# Side-chain swaps in a nanobody against an archaeal kinase

A protein surface that mixes hydrocarbon with charge poses a chemical problem: a binder must cover the nonpolar groups without stranding the charged ones away from water or a partner. The target here, a putative kinase from Archaea, presented such a surface across its helices and strands.

Target sequence: MNLLVTGTPGVGKTKVAKELSKILGLTWINEKDFALKNKIGSFNEDNELEIPVDQLEKKANSFLKNKKNIIFEGHVFCETKLKVDLVIVLKVSPEELESRLLSRNYSLVKVMDNVFCEGIDYCLKHAKKKFSKKKIIVINSDNDYRITVANCLVEIENKGCLEVKKGKKGLQMVLKPVFK

Starting nanobody: QVQLVESGGGSVQAGGSLRLSCAASGQTSSINQVGWFRQAPGKEREGVAALYTSVSYAYYADSVKGRFTVSLDNAKNTVYLQMNSLKPEDTALYYCAAQTKSGGLTIDEDDYDYWGQGTQVTVSA

Computed backbone of the complex, before any changes:
């Protein structure tokens, strides 16, 4: 079973994806690191990596072809037809996002662009066009990331993708793909 | 390096409630999960419920789901097992245990490295 965590920059994707990977025994792959390793994209005049959607999609789907237990994390992925079993879209209020991005020393233009994108649901709207509705989980991430992670686990379980099974000497929570 | 002390066991009539406590001391920041296990007379010890402590995510055996609830009080380093709608088949010696090693969501006793002494729960018809 493979997952995507996506959303506007600053919604907490990285912390959530890393913690989910630890809890669920997944291999975490960051979008920027993946793009750099695969020589996708180029740096603009502001030293920001611009990742072409079509190249990212092609390489990431080729990578996934014979793999499981992967959790991808990134903003650009919301615009791809990434072949994953679940998509977690993190949302944050525009006011909270502004506060987080200012604390990260982002330029005012970059803060305004990301706050605008979050205010119009840019990432969620793209995910809805690219992924089956049944595969999408929307989680508010205004609070501490540990609350967000717990809510992700509850919704994964509600989708029937997290199942308690008897092992040899106890219980195991097992990821189970239920969507095709 | 982790010590666990259970309390709150006792006798209750069927349909009653009890709350067990598992107080942790020592290097409690190393704990990834706290599990509740039970051993009924003449049976193997079985996992009942667990809590992944960093995110307070709880999961349950089917036999207790909906009746038992695990919770955490971080200020007291104490995990609770709230047992409602108790049945005679819930009669057992109840243990809390801690997992300090990395792992998935599992309540297999072999994956738990620190154990309490147990507290008796007896449910009469």
């Amino acid at each position: 079973m493979n997952l995507l965590v996506t959303g506007t920059p600053g919604v907490g994707k990285t912390k959530v994806a890393k913690e989910l990977s630890k809890i669920l025994g997944l291999t975490w792959i960051n979008e920027k690191d993946f793009a750099l390793k695969n020589k996708i994209g180029s740096f603009n005049e502001d030293n920001e990596l611009e990742i072409p959607v079509d190249q990212l999609e092609k390489k990431a789907n080729s990578f996934l072809k014979n793999k499981k237990n992967i959790i991808f994390e990134g903003h650009v992925f919301c615009e791809t037809k990434l072949k994953v079993d679940l998509v977690i879209v993190l949302k944050v209020s525009p006011e909270e996002l502004e506060s987080r991005l200012l604390s990260r020393n982002y330029s005012l233009v970059k803060v305004m662009d990301n706050v605008f994108c979050e205010g119009i649901d840019y990432c969620l709207k793209h995910a809805k066009k690219k992924f089956s509705k049944k595969k999408i989980i929307v989680i508010n991430s205004d609070n501490d990331y540990r609350i967000t992670v717990a809510n992700c686990l509850v919704e994964i379980e509600n989708k029937g993708c997290l199942e308690v099974k008897k092992g040899k000497k106890g219980l195991q929570m097992v990821l189970k793909p239920v969507f095709k | 390096q982790v010590q666990l002390v259970e309390s709150g066991g006792g006798s209750v009539q069927a349909g009653g409630s009890l709350r067990l406590s598992c107080a942790a001391s020592g290097q409690t920041s190393s704990i990834n999960q706290v599990g509740w296990f039970r051993q009924a007379p003449g049976k193997e010890r079985e996992g009942v419920a667990a809590l992944y402590t960093s995110v307070s995510y709880a999961y349950y055996a089917d036999s207790v789901k909906g009746r038992f609830t695990v919770s955490l009080d971080n200020a007291k380093n104490t995990v609770y097992l709230q047992m409602n709608s108790l049945k005679p088949e819930d009669t057992a010696l109840y243990y809390c245990a801690a997992q300090t090693k990395s792992g998935g969501l599992t309540i297999d006793e072999d994956d738990y490295d620190y154990w309490g002494q147990g507290t008796q729960v007896t449910v009469s018809a």

Residues are numbered sequentially along each chain, without an antibody numbering scheme. All structures were predicted, and effects on binding were judged by scoring their interfaces rather than by experiment. At each step a script swapped binder residues in the baseline, the best design so far, and only improvements were carried forward.

## Step 1: Gly104 to Pro, Leu105 to Tyr

In the binder's CDR3 loop, Gly104 grazed target Ile23, while Leu105 lay against target Ile23 and Met173 and shared a backbone hydrogen bond with the latter. Predicted affinity was far lower after the swaps. No reliable binding geometry emerged, perhaps because proline restricted the loop or tyrosine was too bulky.

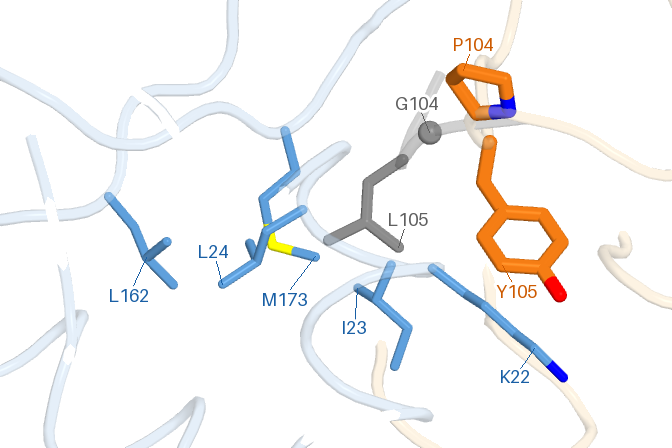
Gly104 to Pro and Leu105 to Tyr near target Ile23 and Met173, with old side chains gray, new ones orange and target residues blue. These views use one predicted model apiece and draw its polar contacts as dashes; the text follows the consensus of the predictions, so the two can differ.

## Step 2: Leu105 to Trp, Thr106 to Tyr

Leu105 bridged target Ile23 and Met173, and Thr106 hydrogen-bonded to the backbone of target Leu171. Computed binding went down sharply. The nanobody could not be placed with confidence, suggesting that this stretch could not accommodate both large rings.

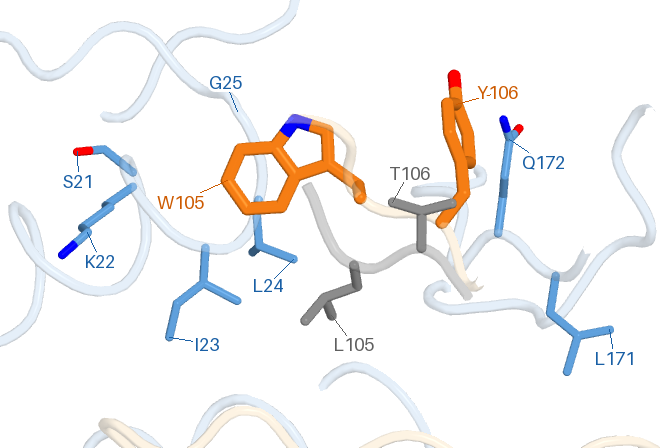
Leu105 to Trp and Thr106 to Tyr, overlaid on the baseline pose near target Ile23 and Leu171.

## Step 3: Val55 to Leu, Glu109 to Pro

Val55 in CDR2 touched target Ile23, Arg146 and Val149, and Glu109 in CDR3 held target Lys169 through packing and a backbone hydrogen bond. Predicted affinity was essentially unchanged, so the baseline stayed. Leucine kept the contacts with target Arg146 and Val149, while proline, which has no amide hydrogen, lost the bond. Hydrogen bonds elsewhere were both gained and lost, and may have balanced out.

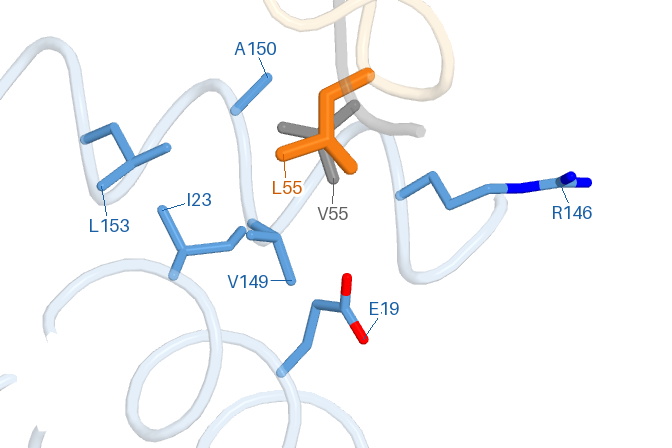
Val55 to Leu beside target Ile23, Arg146 and Val149.

## Step 4: Tyr52 to Ile, Ser54 to Val

In CDR2, Tyr52 rested on target Ile23 and Ser54 hydrogen-bonded to target Glu19. The variant was inferior by the score. Isoleucine still reached target Ile23, but valine, lacking a hydroxyl, traded the bond for contact with target Arg146. CDR3 also lost hydrogen bonds to target Leu171 and Met173, which probably added to the cost.

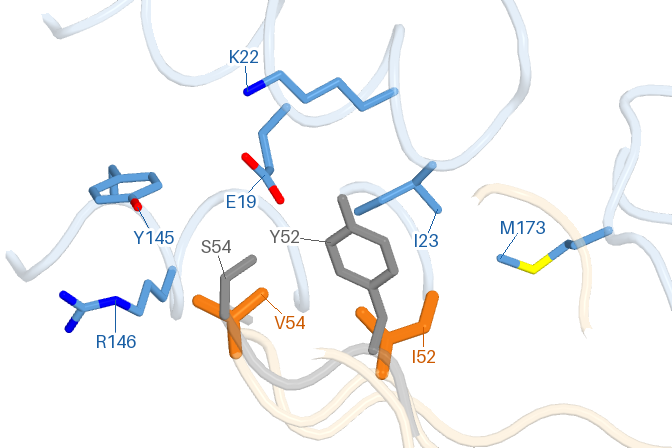
Tyr52 to Ile and Ser54 to Val near target Glu19, Ile23 and Arg146.

## Step 5: Thr53 to Val, Lys101 to Arg, Leu105 to Phe

Of these residues, only Leu105 had steady partners, target Ile23 and Met173. Together the swaps were predicted to diminish binding greatly, and the model gave no trustworthy complex. A ring at position 105 was again a suspect, although it was never tested alone.

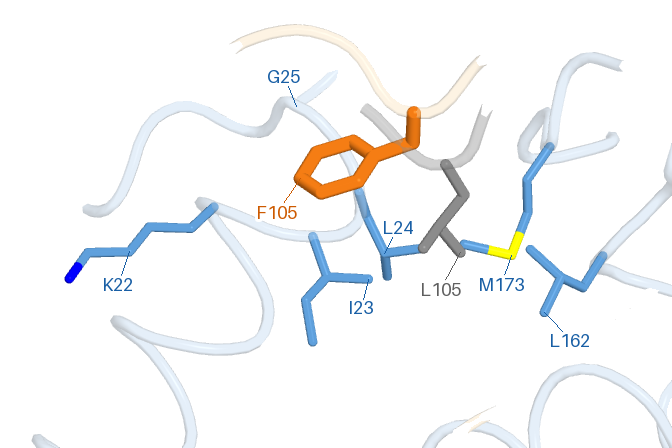
Leu105 to Phe near target Ile23 and Met173.

## Step 6: Tyr52 to Glu, Val55 to Ile

Both original residues touched target Ile23, and Val55 also met target Arg146 and Val149. Computed binding fell steeply, leaving the pose uncertain. Since position 55 had tolerated leucine, the likelier cause was a carboxylate placed against a nonpolar surface.

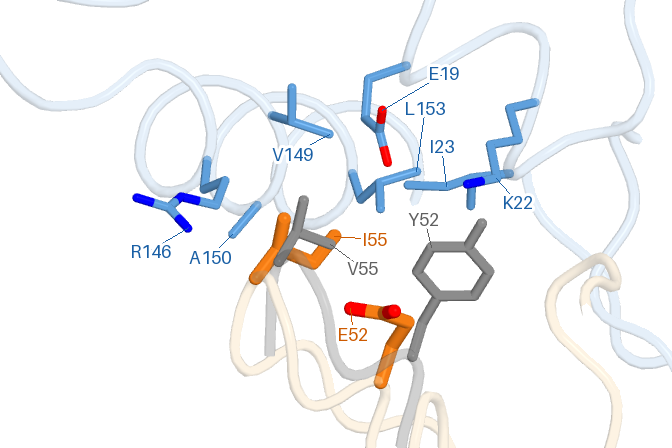
Tyr52 to Glu and Val55 to Ile near target Ile23, Arg146 and Val149.

## Step 7: Tyr57 to Asp, Gly103 to Leu

Tyr57 in CDR2 covered Leu153 and Val154 on a target helix and hydrogen-bonded to its Glu157, whereas Gly103 had no steady partner. This pair was expected to reduce affinity severely. No dependable pose resulted, plausibly because aspartate removed the ring and faced a like charge.

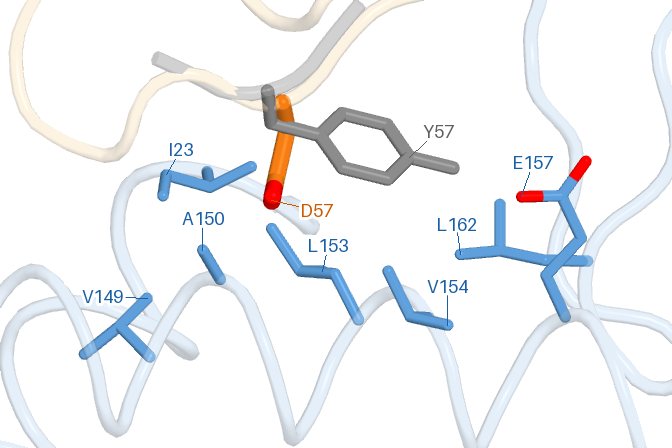
Tyr57 to Asp, overlaid on the baseline pose near target Leu153, Val154 and Glu157.

## Step 8: Leu105 to Thr, Thr106 to Arg

These neighbors linked CDR3 to target Ile23, Leu171 and Met173. With the replacements, predicted affinity was lower. Both new residues merely brushed target Gln172, and added packing by binder Tyr52 and Tyr59 apparently failed to compensate.

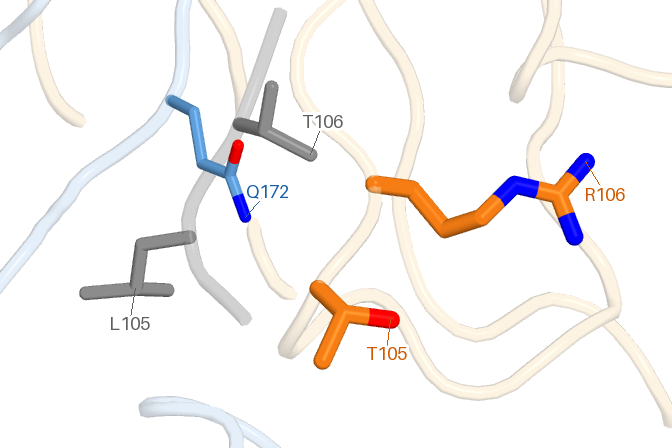
Leu105 to Thr and Thr106 to Arg near target Gln172, with the old binder overlaid on the new pose.

## Step 9: Gly103 to Ser, Asp108 to Pro

In CDR3, Gly103 made no lasting contact and Asp108 leaned on target Lys169. The swaps were predicted to boost binding, and both entered the baseline. Ser103 met target Lys22, Pro108 grazed target Gln172, and binder Tyr59 gained target Val164 and Leu171. The loop lost hydrogen bonds to the target strand but formed one with the backbone of target Ile23. The new packing may have outweighed those losses, with proline perhaps steadying the loop.

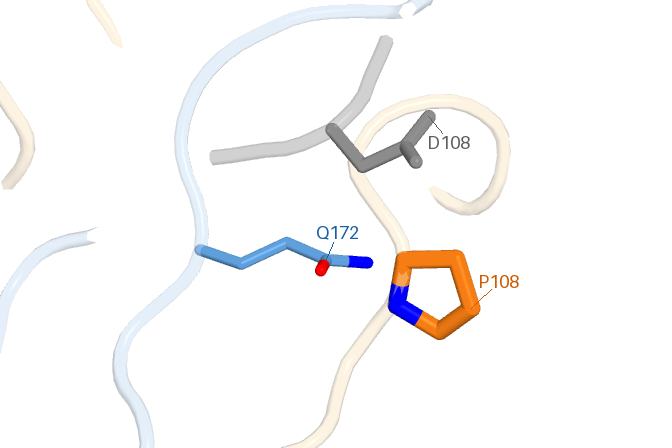
Asp108 to Pro near target Gln172, with the old binder overlaid on the new pose.

## Step 10: Asn32 to Tyr, Val55 to Leu, Asp110 to Tyr

Asn32 in CDR1 had no steady partner, Val55 touched target Ile23, Arg146 and Val149, and Asp110 in CDR3 formed a salt bridge with target Lys169. Computed binding went up, and all three swaps were kept.

The pose shifted. Tyr32 packed against target Glu19 and hydrogen-bonded to it, while binder Ser54 lost its own bond there. Leu55 retained target Arg146 and Val149, Tyr110 met target Gln172, and framework Phe37 reached target Lys169. Binder Leu105 left target Ile23. The longer reach of Tyr32 probably helped, but its share could not be isolated.

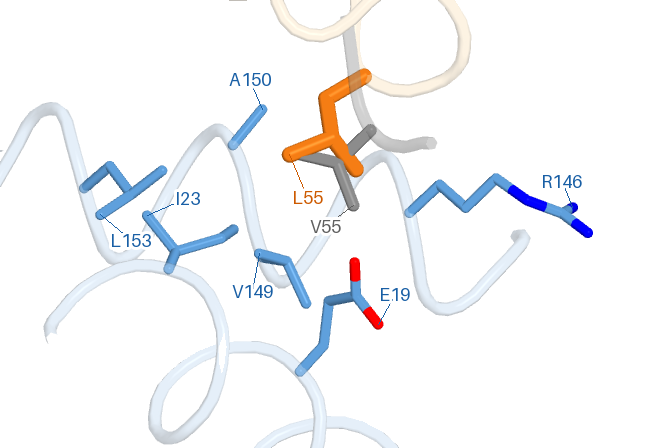
Val55 to Leu among target Ile23, Arg146 and Val149.

## Step 11: Ser56 to Arg, Glu109 to Pro

Ser56 in CDR2 lacked a stable contact, and Glu109 now only skimmed target Gln172. Superior by the score, this variant became the baseline. Neither new residue engaged the target steadily, so the contacts did not explain the gain.

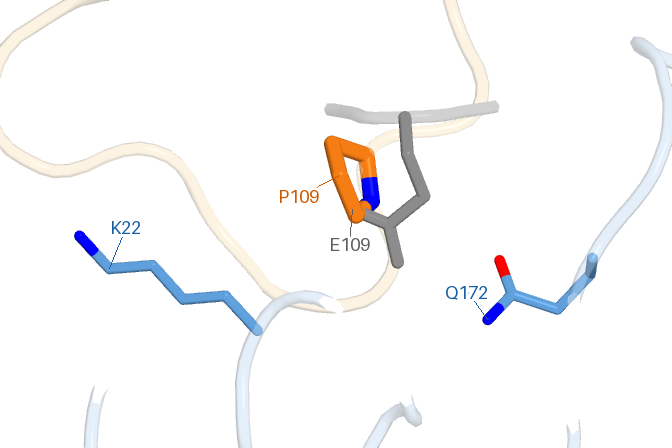
Glu109 to Pro with target Lys22 and Gln172.

## Step 12: Tyr57 to Val, Tyr59 to Glu

Tyr57 engaged target Leu153, Val154, Glu157 and Met173, while Tyr59 spread over the target's strand residues Val164, Leu171, Gln172 and Met173. Predicted affinity was much lower, with no convincing complex. Removing both rings presumably uncovered a broad nonpolar patch.

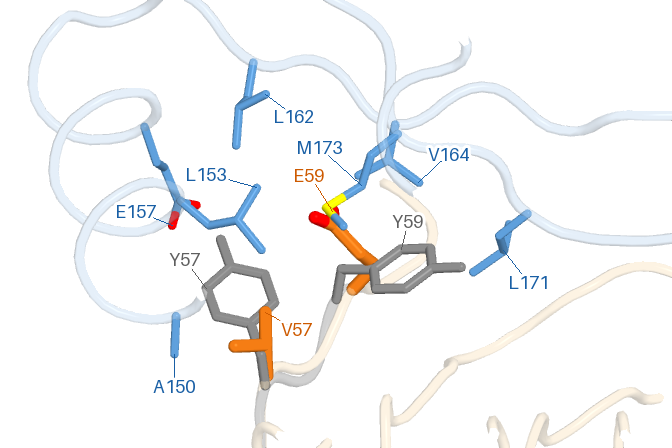
Tyr57 to Val and Tyr59 to Glu, overlaid on the baseline pose near target Leu153, Val164 and Met173.

## Step 13: Tyr32 to Phe, Tyr110 to Arg

Tyr32 hydrogen-bonded to target Glu19, and Tyr110 lightly touched target Lys169 and Gln172. The swaps were expected to reduce affinity drastically, and the pose became unreliable. Loss of the Tyr32 hydroxyl, a positive charge near the target lysine, or both could have been responsible.

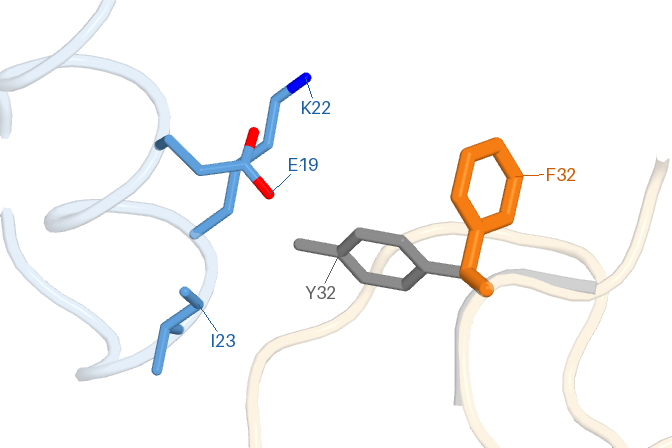
Tyr32 to Phe, overlaid on the baseline pose near target Glu19.

## Step 14: Tyr52 to Gln, Ile107 to Ser, Tyr110 to Arg

Tyr52 sat against target Ile23 and Met173, Ile107 had no steady partner, and Tyr110 grazed target Lys169 and Gln172. The result was far inferior by the score and had no well-defined placement. Glutamine probably covered the nonpolar pair poorly, although Arg110, shared with the previous step, was also a candidate.

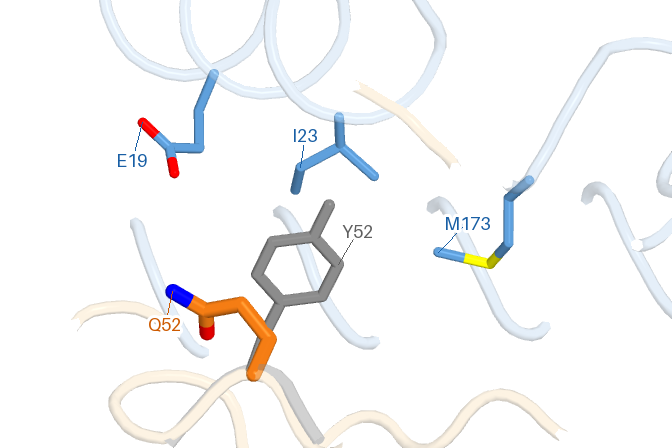
Tyr52 to Gln, overlaid on the baseline pose near target Ile23 and Met173.

## Step 15: Ser54 to Asn, Leu55 to Lys, Tyr59 to Arg

Ser54 brushed target Arg146, Leu55 rested on target Arg146 and Val149, and Tyr59 covered the target strands. Computed binding dropped a long way, and no credible pose remained. Lysine may have repelled the target arginine, while Arg59 would have brought charge to a largely nonpolar patch.

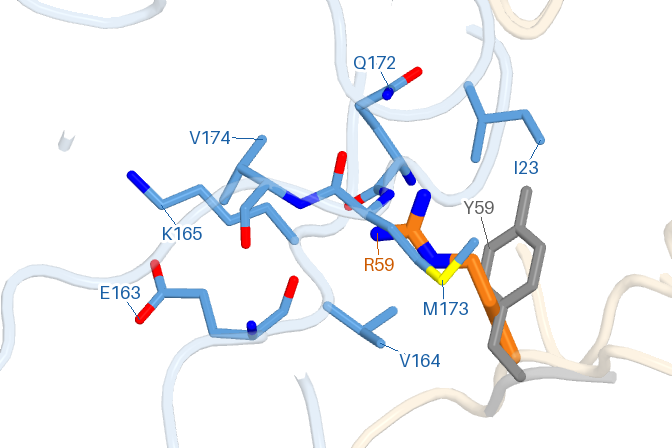
Tyr59 to Arg, overlaid on the baseline pose near target Val164, Gln172 and Met173.

## Step 16: Tyr57 to Gly, Tyr110 to Gly

Tyr57 spanned the target helix at Leu153 and the strand at Met173, whereas Tyr110 made only glancing contacts. Removing both side chains was predicted to diminish binding severely. The complex was left unresolved, most likely because the packing and hydrogen bond of Tyr57 were gone.

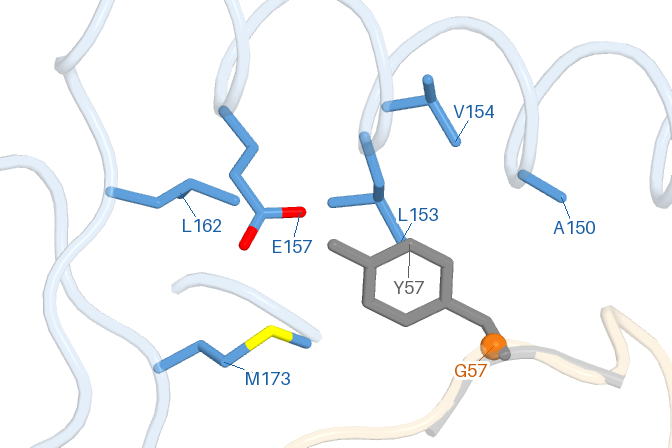
Tyr57 to Gly, overlaid on the baseline pose near target Leu153, Glu157 and Met173.

## Step 17: Tyr32 to Asn, Leu55 to Val

Tyr32 held target Glu19, and Leu55 touched target Arg146 and Val149. With the starting residues restored, predicted affinity was lower. Valine kept both partners and regained target Ile23, but asparagine made no steady contact, which pointed to position 32 as the likelier cause.

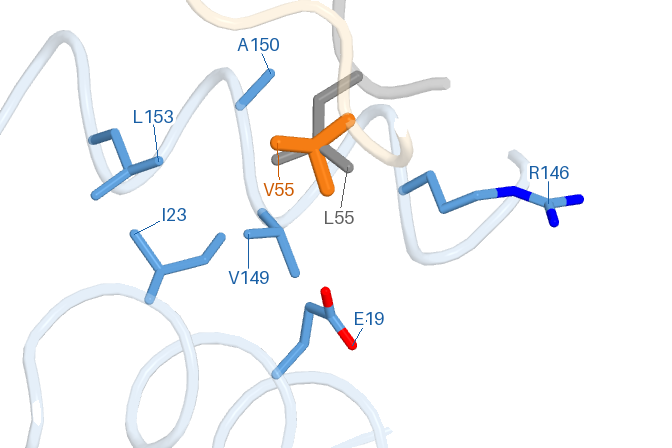
Leu55 to Val beside target Ile23, Arg146 and Val149.

## The final design and what the target favored

The best design came from step 11 and was far superior to the start by the score. It carried Asn32 to Tyr, Val55 to Leu, Ser56 to Arg, Gly103 to Ser, Asp108 to Pro, Glu109 to Pro and Asp110 to Tyr.

Final sequence: QVQLVESGGGSVQAGGSLRLSCAASGQTSSIYQVGWFRQAPGKEREGVAALYTSLRYAYYADSVKGRFTVSLDNAKNTVYLQMNSLKPEDTALYYCAAQTKSSGLTIPPYDYDYWGQGTQVTVSA

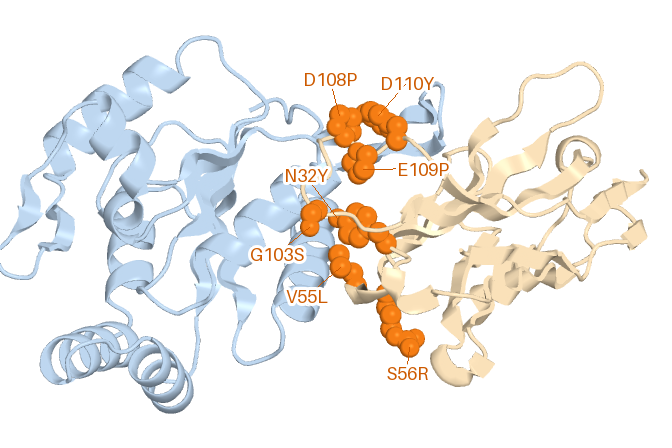
The final complex, with the target pale blue, the binder pale orange and side chains that differ from the start as orange spheres.

In this confidently modelled interface, binder Glu46, Lys65 and Asp111 formed salt bridges with target Lys166, Glu157 and Lys169, respectively, but tyrosines supplied much of the packing. The predictions favored Tyr52 over target Ile23 and Met173, Tyr57 on the helix with a hydrogen bond to target Glu157, and Tyr59 across the strands. They also favored a tyrosine at position 32 reaching target Glu19, accepted valine or leucine at 55, and accommodated prolines at 108 and 109.

Because the swaps came in groups, these preferences remained inferences. The predictions argued against small or charged replacements for binder Tyr52, Tyr57 and Tyr59, against positive charge at 55 or 110, and, in the starting pose, against aromatic rings at 105.